User: The target is a RelE/ParE family toxin from a type II toxin-antitoxin system in Gemmataceae, and the binder is a nanobody.

Target: MAPERTIHKSEVATADLTELADHFLERAGPAVALRFLDAAEHAFEQLVAMPRIGAVLGLDELPYEDIRRWQIDGFGRLMILYREVADGVEVIRVLHAARDIPAVLRTVPA

Starting design: QVQLVESGGGLVQAGGSLRLSCAASGSIANVKSVGWYRQAPGKQRELVAAIYGDMPPMYADSVKGRFTLSRDNAKNTVYLQMNSLKPEDTAVYYCNVRKSEDYWGQGTQVTVSS

This is the structural model for those sequences.
Amino acid sequence: MAPERTIHKSEVATADLTELADHFLERAGPAVALRFLDAAEHAFEQLVAMPRIGAVLGLDELPYEDIRRWQIDGFGRLMILYREVADGVEVIRVLHAARDIPAVLRTVPA
Amino acid sequence: QVQLVESGGGLVQAGGSLRLSCAASGSIANVKSVGWYRQAPGKQRELVAAIYGDMPPMYADSVKGRFTLSRDNAKNTVYLQMNSLKPEDTAVYYCNVRKSEDYWGQGTQVTVSS
């Protein structure tokens, strides 16, 4: 039996992906929306393979000190907020890098 | 290799409904995405609706609220329910399944008359 690491997407992270895909579909068309989803999936695969590849976010507040960030290739203004967990990674949010990260994190249960 | 066969197209009056089916020759349970694209004469092929992974269905703005994408993994079939059809929906509709490669059907014509 080969061990398999898992990507866990919170309900909020799934909603983020849906909202972003809808945004790209509306503003740039279906090709860009699909390319975003492919790029996001590729980024999730990178994180599962190398959970510590993203830089630590650098917040000093509990429970956020173990949150890392990783950008989505081809969509450099978008970042994945995630943490390493026992069997893989937990994707907390997918959002625009200009967002107020501490405020956004306070709306997501730990 | 997966073969896809579309059916259910035809001629319909504006305001009518059609249900497209896409039968796959192999399992669609663990694919990256399933969906429908369409191409009108002289235009590029465009996404109509897709399910990516386990996410909710995604729709083009022009069909949102009128079309419903679903799938039946036990029957290896993808469906597109098209309601409130408009002449602008006239196109060849293509089923798409994405695994390691993209698989496409031959297409089914949908013609909406005024």
């Amino acid at each position: 039996m080969a061990p398999e690491r898992t990507i866990h997407k919170s309900e909020v992270a799934t909603a983020d992906l849906t909202e972003l895909a809808d945004h790209f579909l509306e503003r740039a068309g279906p090709a860009v929306a699909l390319r975003f989803l492919d790029a996001a999936e590729h980024a999730f695969e990178q994180l599962v393979a190398m959970p510590r590849i993203g830089a630590v976010l650098g917040l000093d507040e509990l429970p956020y000190e173990d949150i890392r960030r990783w950008q989505i290739d081809g969509f450099g203004r978008l970042m994945i907020l995630y943490r390493e967990v026992a069997d893989g990674v937990e994707v907390i949010r997918v959002l625009h890098a200009a967002r107020d990260i501490p405020a956004v994190l306070r709306t997501v249960p730990a | 290799q997966v073969q896809l066969v579309e059916s259910g197209g035809g001629l319909v009056q504006a305001g009518g409904s059609l249900r497209l089916s896409c039968a796959a020759s192999g399992s669609i349970a663990n694919v990256k995405s399933v969906g429908w694209y369409r191409q009108a004469p002289g235009k590029q092929r465009e996404l109509v609706a897709a399910i990516y992974g386990d996410m909710p269905p995604m729709y083009a703005d022009s069909v949102k609220g009128r079309f419903t994408l679903s799938r039946d993994n036990a029957k290896n079939t993808v469906y597109l329910q098209m309601n409130s059809l408009k002449p602008e929906d006239t196109a060849v509709y293509y089923c798409n399944v994405r695994k390691s490669e993209d698989y496409w059907g031959q297409g089914t014509q949908v013609t909406v008359s005024s």

How does this design sit on the target?

Model: Mostly through CDR2, against a helical surface. Numbering sequentially along each chain, binder Y52 lies against target L34, L37 and D38 and hydrogen-bonds to D38. Binder M55 meets target L17, T18 and L37, and binder M58 also touches L37. In CDR3, R98 forms a salt bridge with target D38. In the framework, L47 rests on target P30, and D61 sits against the similarly charged target E26. Every structure and binding outcome here comes from computation, not experiment.

User: Does Y52F weaken or strengthen binding?

Model: Weakens, by prediction. The edit removes the hydroxyl from a CDR2 tyrosine that hydrogen-bonds to target D38, and the mutant has no reliable modelled pose. That bond may help anchor this particular design, which remains the working design.

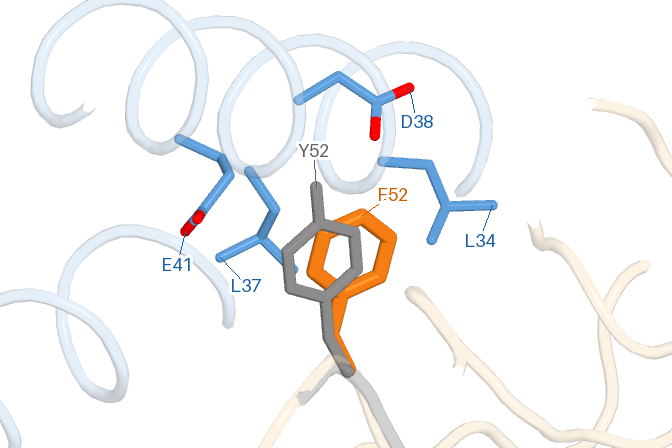
Y52F beside target L34, L37, D38 and E41, with the old side chain gray, the new one orange and target residues blue. Dashes in these pictures mark polar contacts in a single prediction; the description keeps to bonds found in a majority of the models.

User: Does the G53R mutant weaken or strengthen the association?

Model: Strengthens it, in the model. The CDR2 glycine has no steady contact, whereas arginine forms a salt bridge with target E41. Binder Y52 shifts its hydrogen bond from D38 to E41, and binder M58 leaves target L37. A positive charge plausibly suits this acidic stretch of helix. G53R joins the working design.

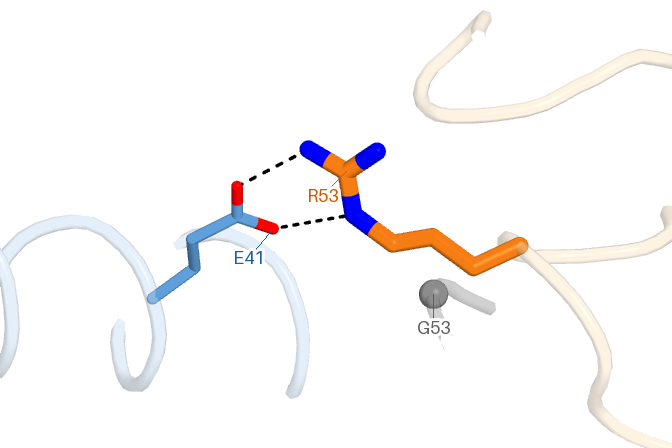
G53R with target E41.

User: Up, down or flat: binding after S33R?

Model: Down, as computed. The CDR1 serine only grazes target L34, while arginine packs against it and pairs with target D38. However, binder R53 now lies near the positive target K9, and that repulsion may outweigh the new contacts. The edit is dropped.

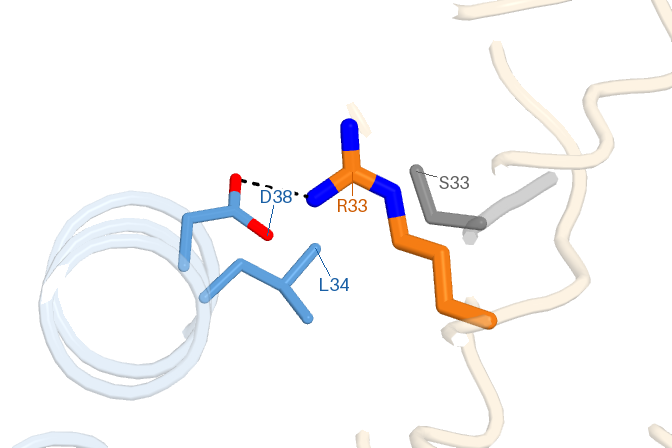
S33R with target L34 and D38.

User: Is the A50I mutant expected to keep, gain or lose binding?

Model: It is expected to gain. Alanine in this CDR2 position hardly reaches target L34, and isoleucine packs against it, taking over from binder L47 and Y52. Y52 regains its bond to target D38, and binder M58 moves from target L25 to A21. The larger hydrophobic side chain probably covers L34 better. A50I is carried forward.

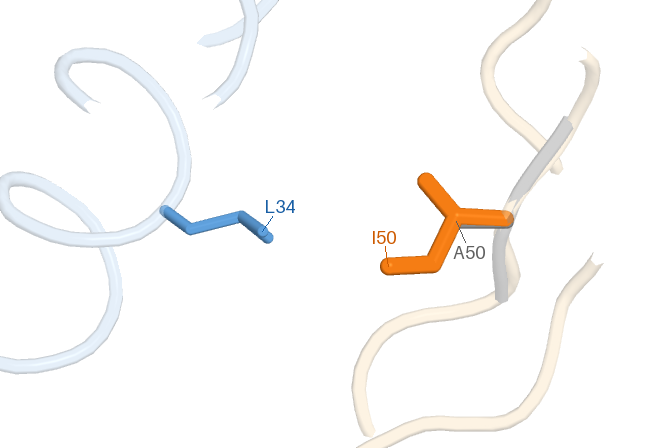
A50I with target L34, the old binder superimposed on the new pose.

User: For I50V+Y52F+R53H, which way does binding move?

Model: No real change is predicted. Binder V50 still covers target L34. F52 gives up the tyrosine's hydrogen bonds but packs on target L34, L37 and E41, and H53 replaces the E41 salt bridge with a hydrogen bond. Binder K32 loses its salt bridge to target D38. Added packing may offset the polar losses, so the tyrosine hydroxyl is not always needed. The working design stays.

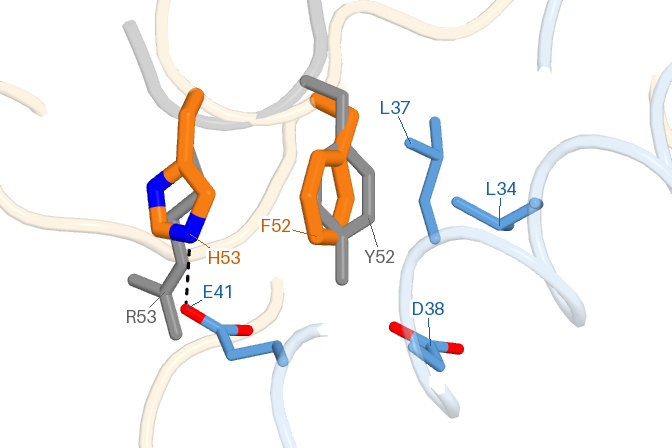
Y52F and R53H with target L34, L37, D38 and E41.

User: Should Y59W be avoided?

Model: No, it boosts predicted binding. Tyrosine and tryptophan at this CDR2 position both just brush target L25, so the contacts do not explain the gain. Y59W enters the working design.

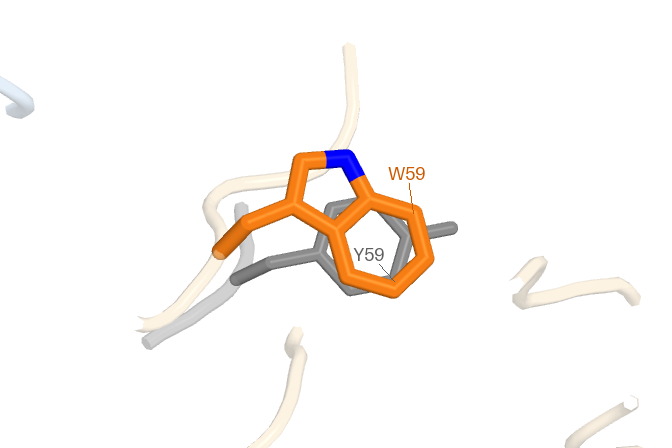
Y59W, with no target residue near enough to draw.

User: Does P57A weaken or strengthen binding?

Model: Neither; modelled binding is steady. This CDR2 residue makes no lasting target contact as proline or alanine, and the loop apparently copes without the rigid ring. The working design keeps P57.

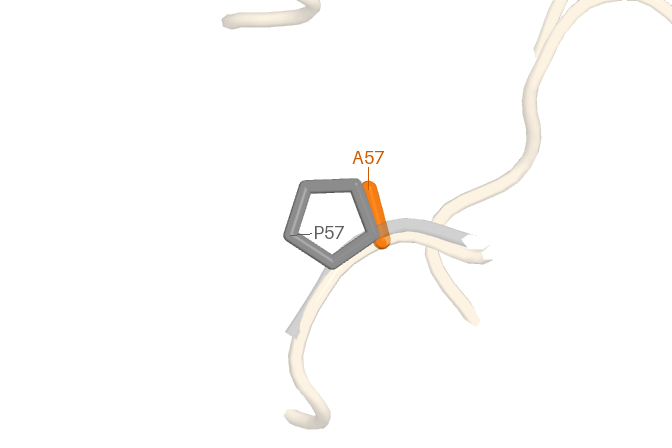
P57A, with no target residue within drawing range.

User: Does the D54E mutant weaken or strengthen the association?

Model: It is predicted to do neither. The edit lengthens an acidic CDR2 side chain by one carbon, but in this pose neither version engages the target consistently. It is not adopted.

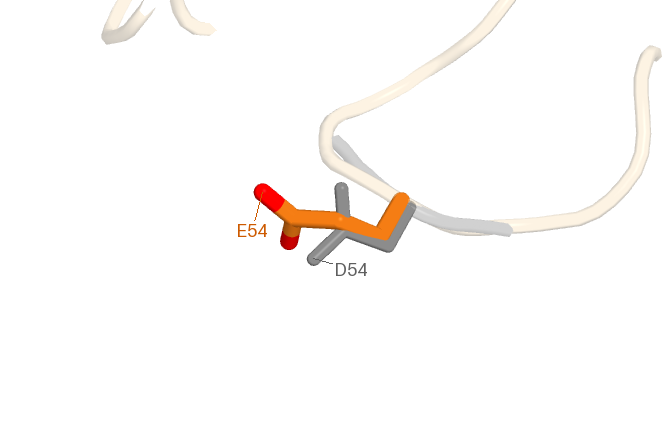
D54E, with no target residue close enough to show.

User: Up, down or flat after Y52I+M58H?

Model: Sharply down, by prediction. The pose shifts. Binder Y52's bonds to target D38 and E41 vanish, and I52 lies on target L25 and L34 instead. Binder M58 packs on target A21 and L37, whereas H58 meets L25 and E26. Binder I50 leaves target L34, and binder K32 loses D38. The more polar histidine may suit the hydrophobic patch poorly, but either edit could be responsible. Both are discarded.

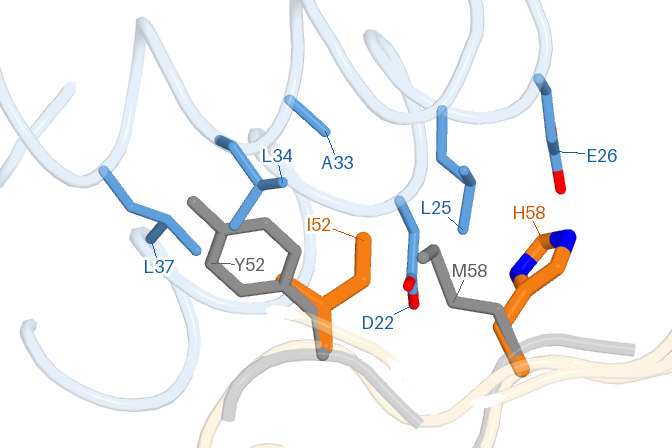
Y52I+M58H with target D22, L25, E26, A33, L34 and L37, the old binder overlaid on the new pose.

User: Would Y52G+D54E+W59L keep, gain or lose binding?

Model: It is predicted to gain, with a shifted pose. Binder G52 gives up the tyrosine's hydrogen bonds and barely meets target L37 and E41, while L59 stays peripheral. Binder E54 now packs on target I7 and F44, makes backbone hydrogen bonds with K9 and E41, and forms a salt bridge with K9. Binder R53 bonds to E41 through the backbone and pairs with target E45, and binder M55 trades target T18 for F36.

D54E alone is neutral, so removing the bulky tyrosine may be what lets the loop settle between the target's strand and helix, though no mutant isolates that. All three edits are carried forward.

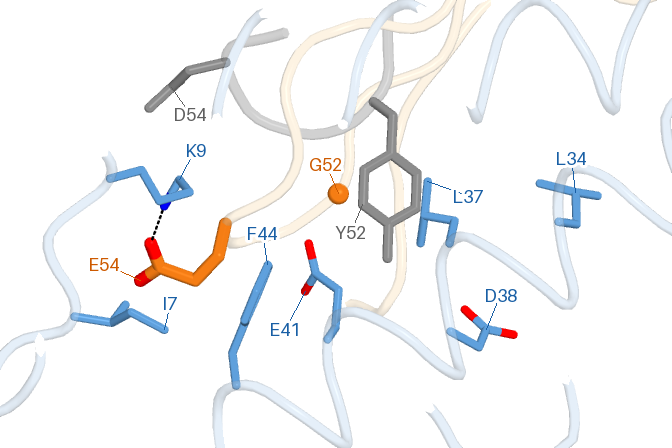
Y52G and D54E with target I7, K9, L34, L37, D38, E41 and F44.

User: For R53N, what is the direction of any change?

Model: Steeply downward: computed binding deteriorates. Asparagine keeps the backbone bond to target E41 but loses the salt bridge with E45, and binder M58 comes off target L25. A short, neutral side chain probably complements this acidic patch less well. The working design retains R53.

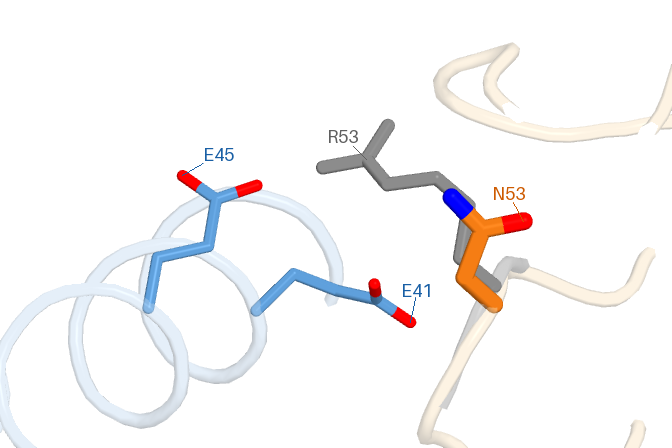
R53N with target E41 and E45.

User: Should G52D be avoided?

Model: Yes, predicted binding drops heavily. Binder G52 lies close to target L37 and E41, and with aspartate no dependable pose emerges. A likely reason is that it brings bulk and negative charge near target D38 and E41. G52 stays.

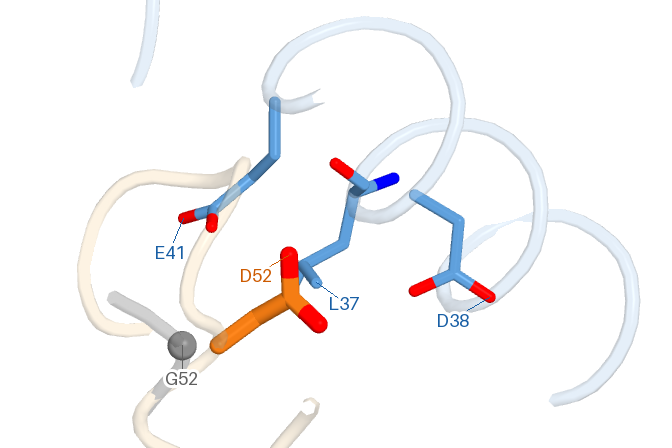
G52D with target L37, D38 and E41, the mutant placed on the earlier pose.

User: Does M55R+P56S+L59P weaken or strengthen binding?

Model: Weakens it greatly, in the model, and leaves no trustworthy pose. In the working design, binder M55 nestles among target L17, F36, L37, A40, E41 and F44, P56 rests on T14, L17 and T18, and L59 skims D22 and L25. Arginine would put a charge in a largely hydrophobic pocket, serine would offer less packing, and proline could distort the backbone. Their effects cannot be separated, and none is kept.

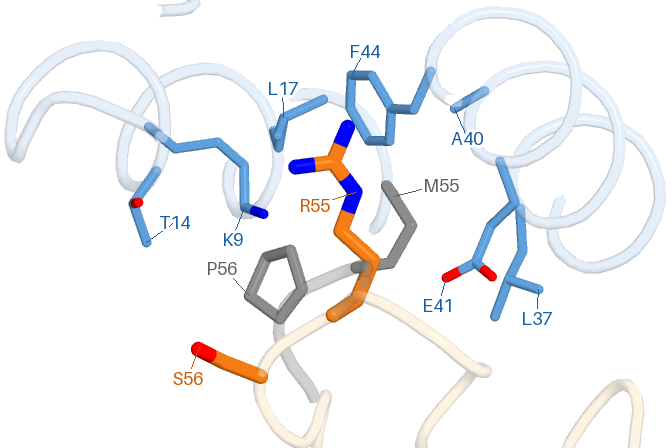
M55R and P56S with target K9, T14, L17, L37, A40, E41 and F44, the mutant overlaid on the earlier pose.

User: Does the E54W+D102E mutant weaken or strengthen the association?

Model: Strengthens it, as computed. Binder W54 gives up the salt bridge to target K9 but keeps both backbone bonds, and its packing extends from I7 and F44 to E41, E45 and V48. Binder R53 loses its E45 salt bridge, so that pairing is not essential. Residue 102, in CDR3, has no steady contact before or after. The broad aromatic ring is the likelier cause, although it is not tried alone. Both edits join the working design.

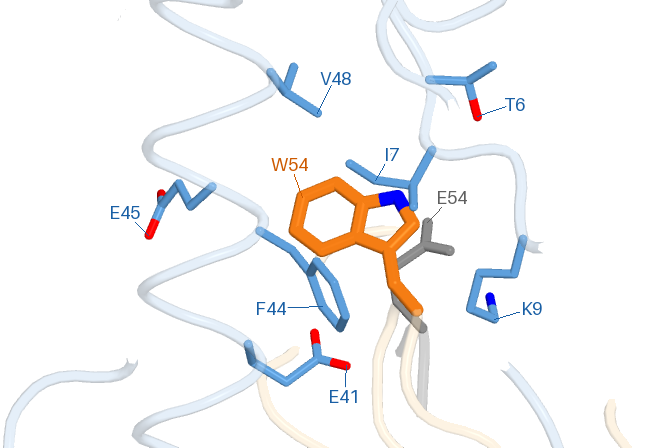
E54W with target T6, I7, K9, E41, F44, E45 and V48.

User: Up, down or flat after R53G?

Model: Far down, by prediction. Binder residue 53 loses its backbone bond to target E41. Its neighbour W54 loses target I7 and both backbone bonds, and moves onto L17 and L37. Arginine therefore seems to help position the loop, while a second consecutive glycine may leave it too flexible. R53 remains.

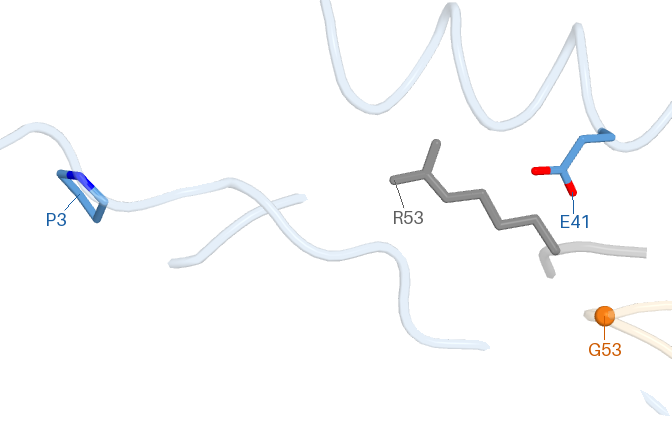
R53G with target P3 and E41.

User: Is I51V+R98K expected to keep, gain or lose binding?

Model: It is expected to keep it. In CDR2, valine loses isoleucine's faint contact with target L37, which binder I50 picks up. In CDR3, lysine preserves the salt bridge to target D38, suggesting that either positive residue serves. The working design is unchanged.

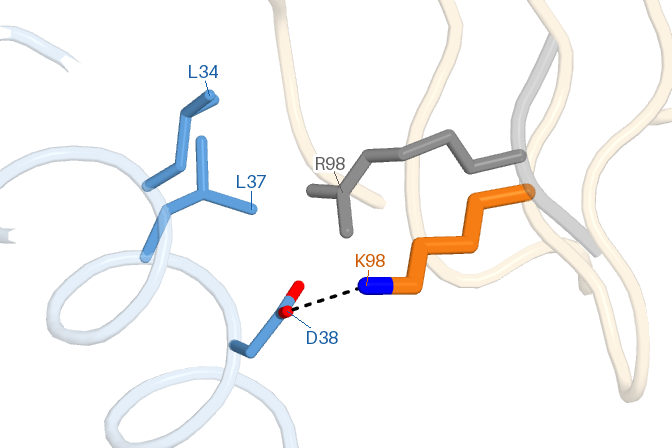
R98K with target L34, L37 and D38.

User: For R53H+P56E+R98F, which way does binding go?

Model: Strongly downward in the prediction, with no credible pose. The edits replace the arginine bonded to target E41, put an acid where proline packs on target T14, L17 and T18, and remove the positive partner of target D38. Any of these could contribute, and all are set aside.

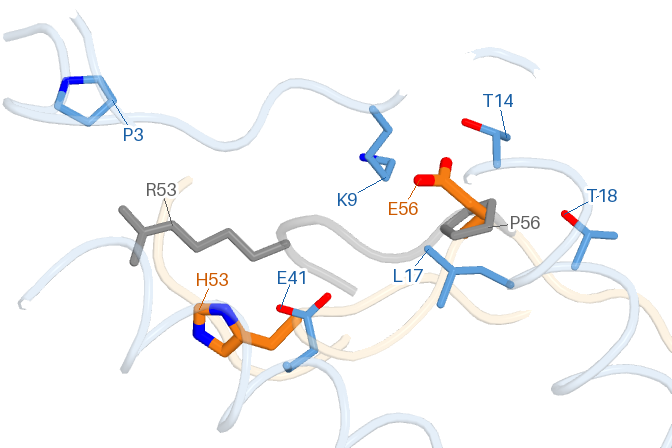
P56E and R53H with target P3, K9, T14, L17, T18 and E41, the mutant placed on the earlier pose.

User: Should L59F be avoided?

Model: Not necessarily; it is neutral for predicted binding. Binder L59 grazes target D22 and L25, and phenylalanine only L25, so the ring adds little at this edge of the interface. The working design keeps L59.

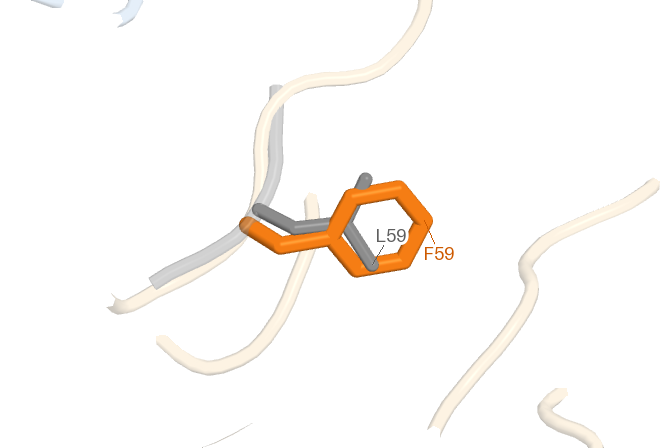
L59F, with no target residue near enough to draw.

User: Which design is best overall?

Model: The working design, which differs from the start by A50I+Y52G+G53R+D54W+Y59L+D102E. It is predicted to bind far better than the starting design, and its interface is modelled with confidence.

Final design: QVQLVESGGGLVQAGGSLRLSCAASGSIANVKSVGWYRQAPGKQRELVAIIGRWMPPMLADSVKGRFTLSRDNAKNTVYLQMNSLKPEDTAVYYCNVRKSEEYWGQGTQVTVSS

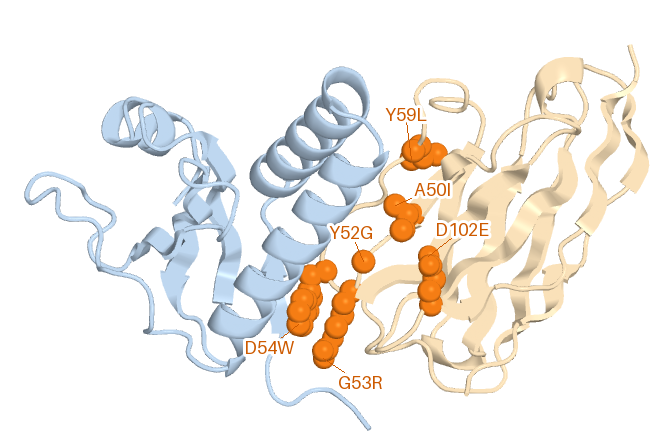
The whole final complex, with the target pale blue, the binder pale orange and side chains that differ from the start as orange spheres.

User: What does this target want from a binder?

Model: The predictions favor a CDR2 loop that combines hydrophobic packing with backbone hydrogen bonds to target K9 and E41. At binder 54, they favor a large aromatic spanning target I7, F44 and V48. At 53, they favor arginine beside the acidic E41 and E45, and at 52, glycine, which probably makes room for this pose.

The rest of the packing comes from nonpolar binder residues: I50 on target L34, M55 among L17, F36, A40 and F44, P56 on T14, L17 and T18, and M58 on A21, L25, A33 and L37. Around them, a positive residue at binder 98 pairs with target D38, and framework K64 pairs with target D22 and E26, although binder D61 still faces a like charge in E26. Conservative edits at binder 51, 57 and 59 can be tolerated.

The predictions argue against aspartate at binder 52, asparagine or glycine at 53 and, in the earlier pose, arginine at 33. Charged or polar replacements at 55, 56 and 58 also look unfavorable, though that evidence comes only from combined edits.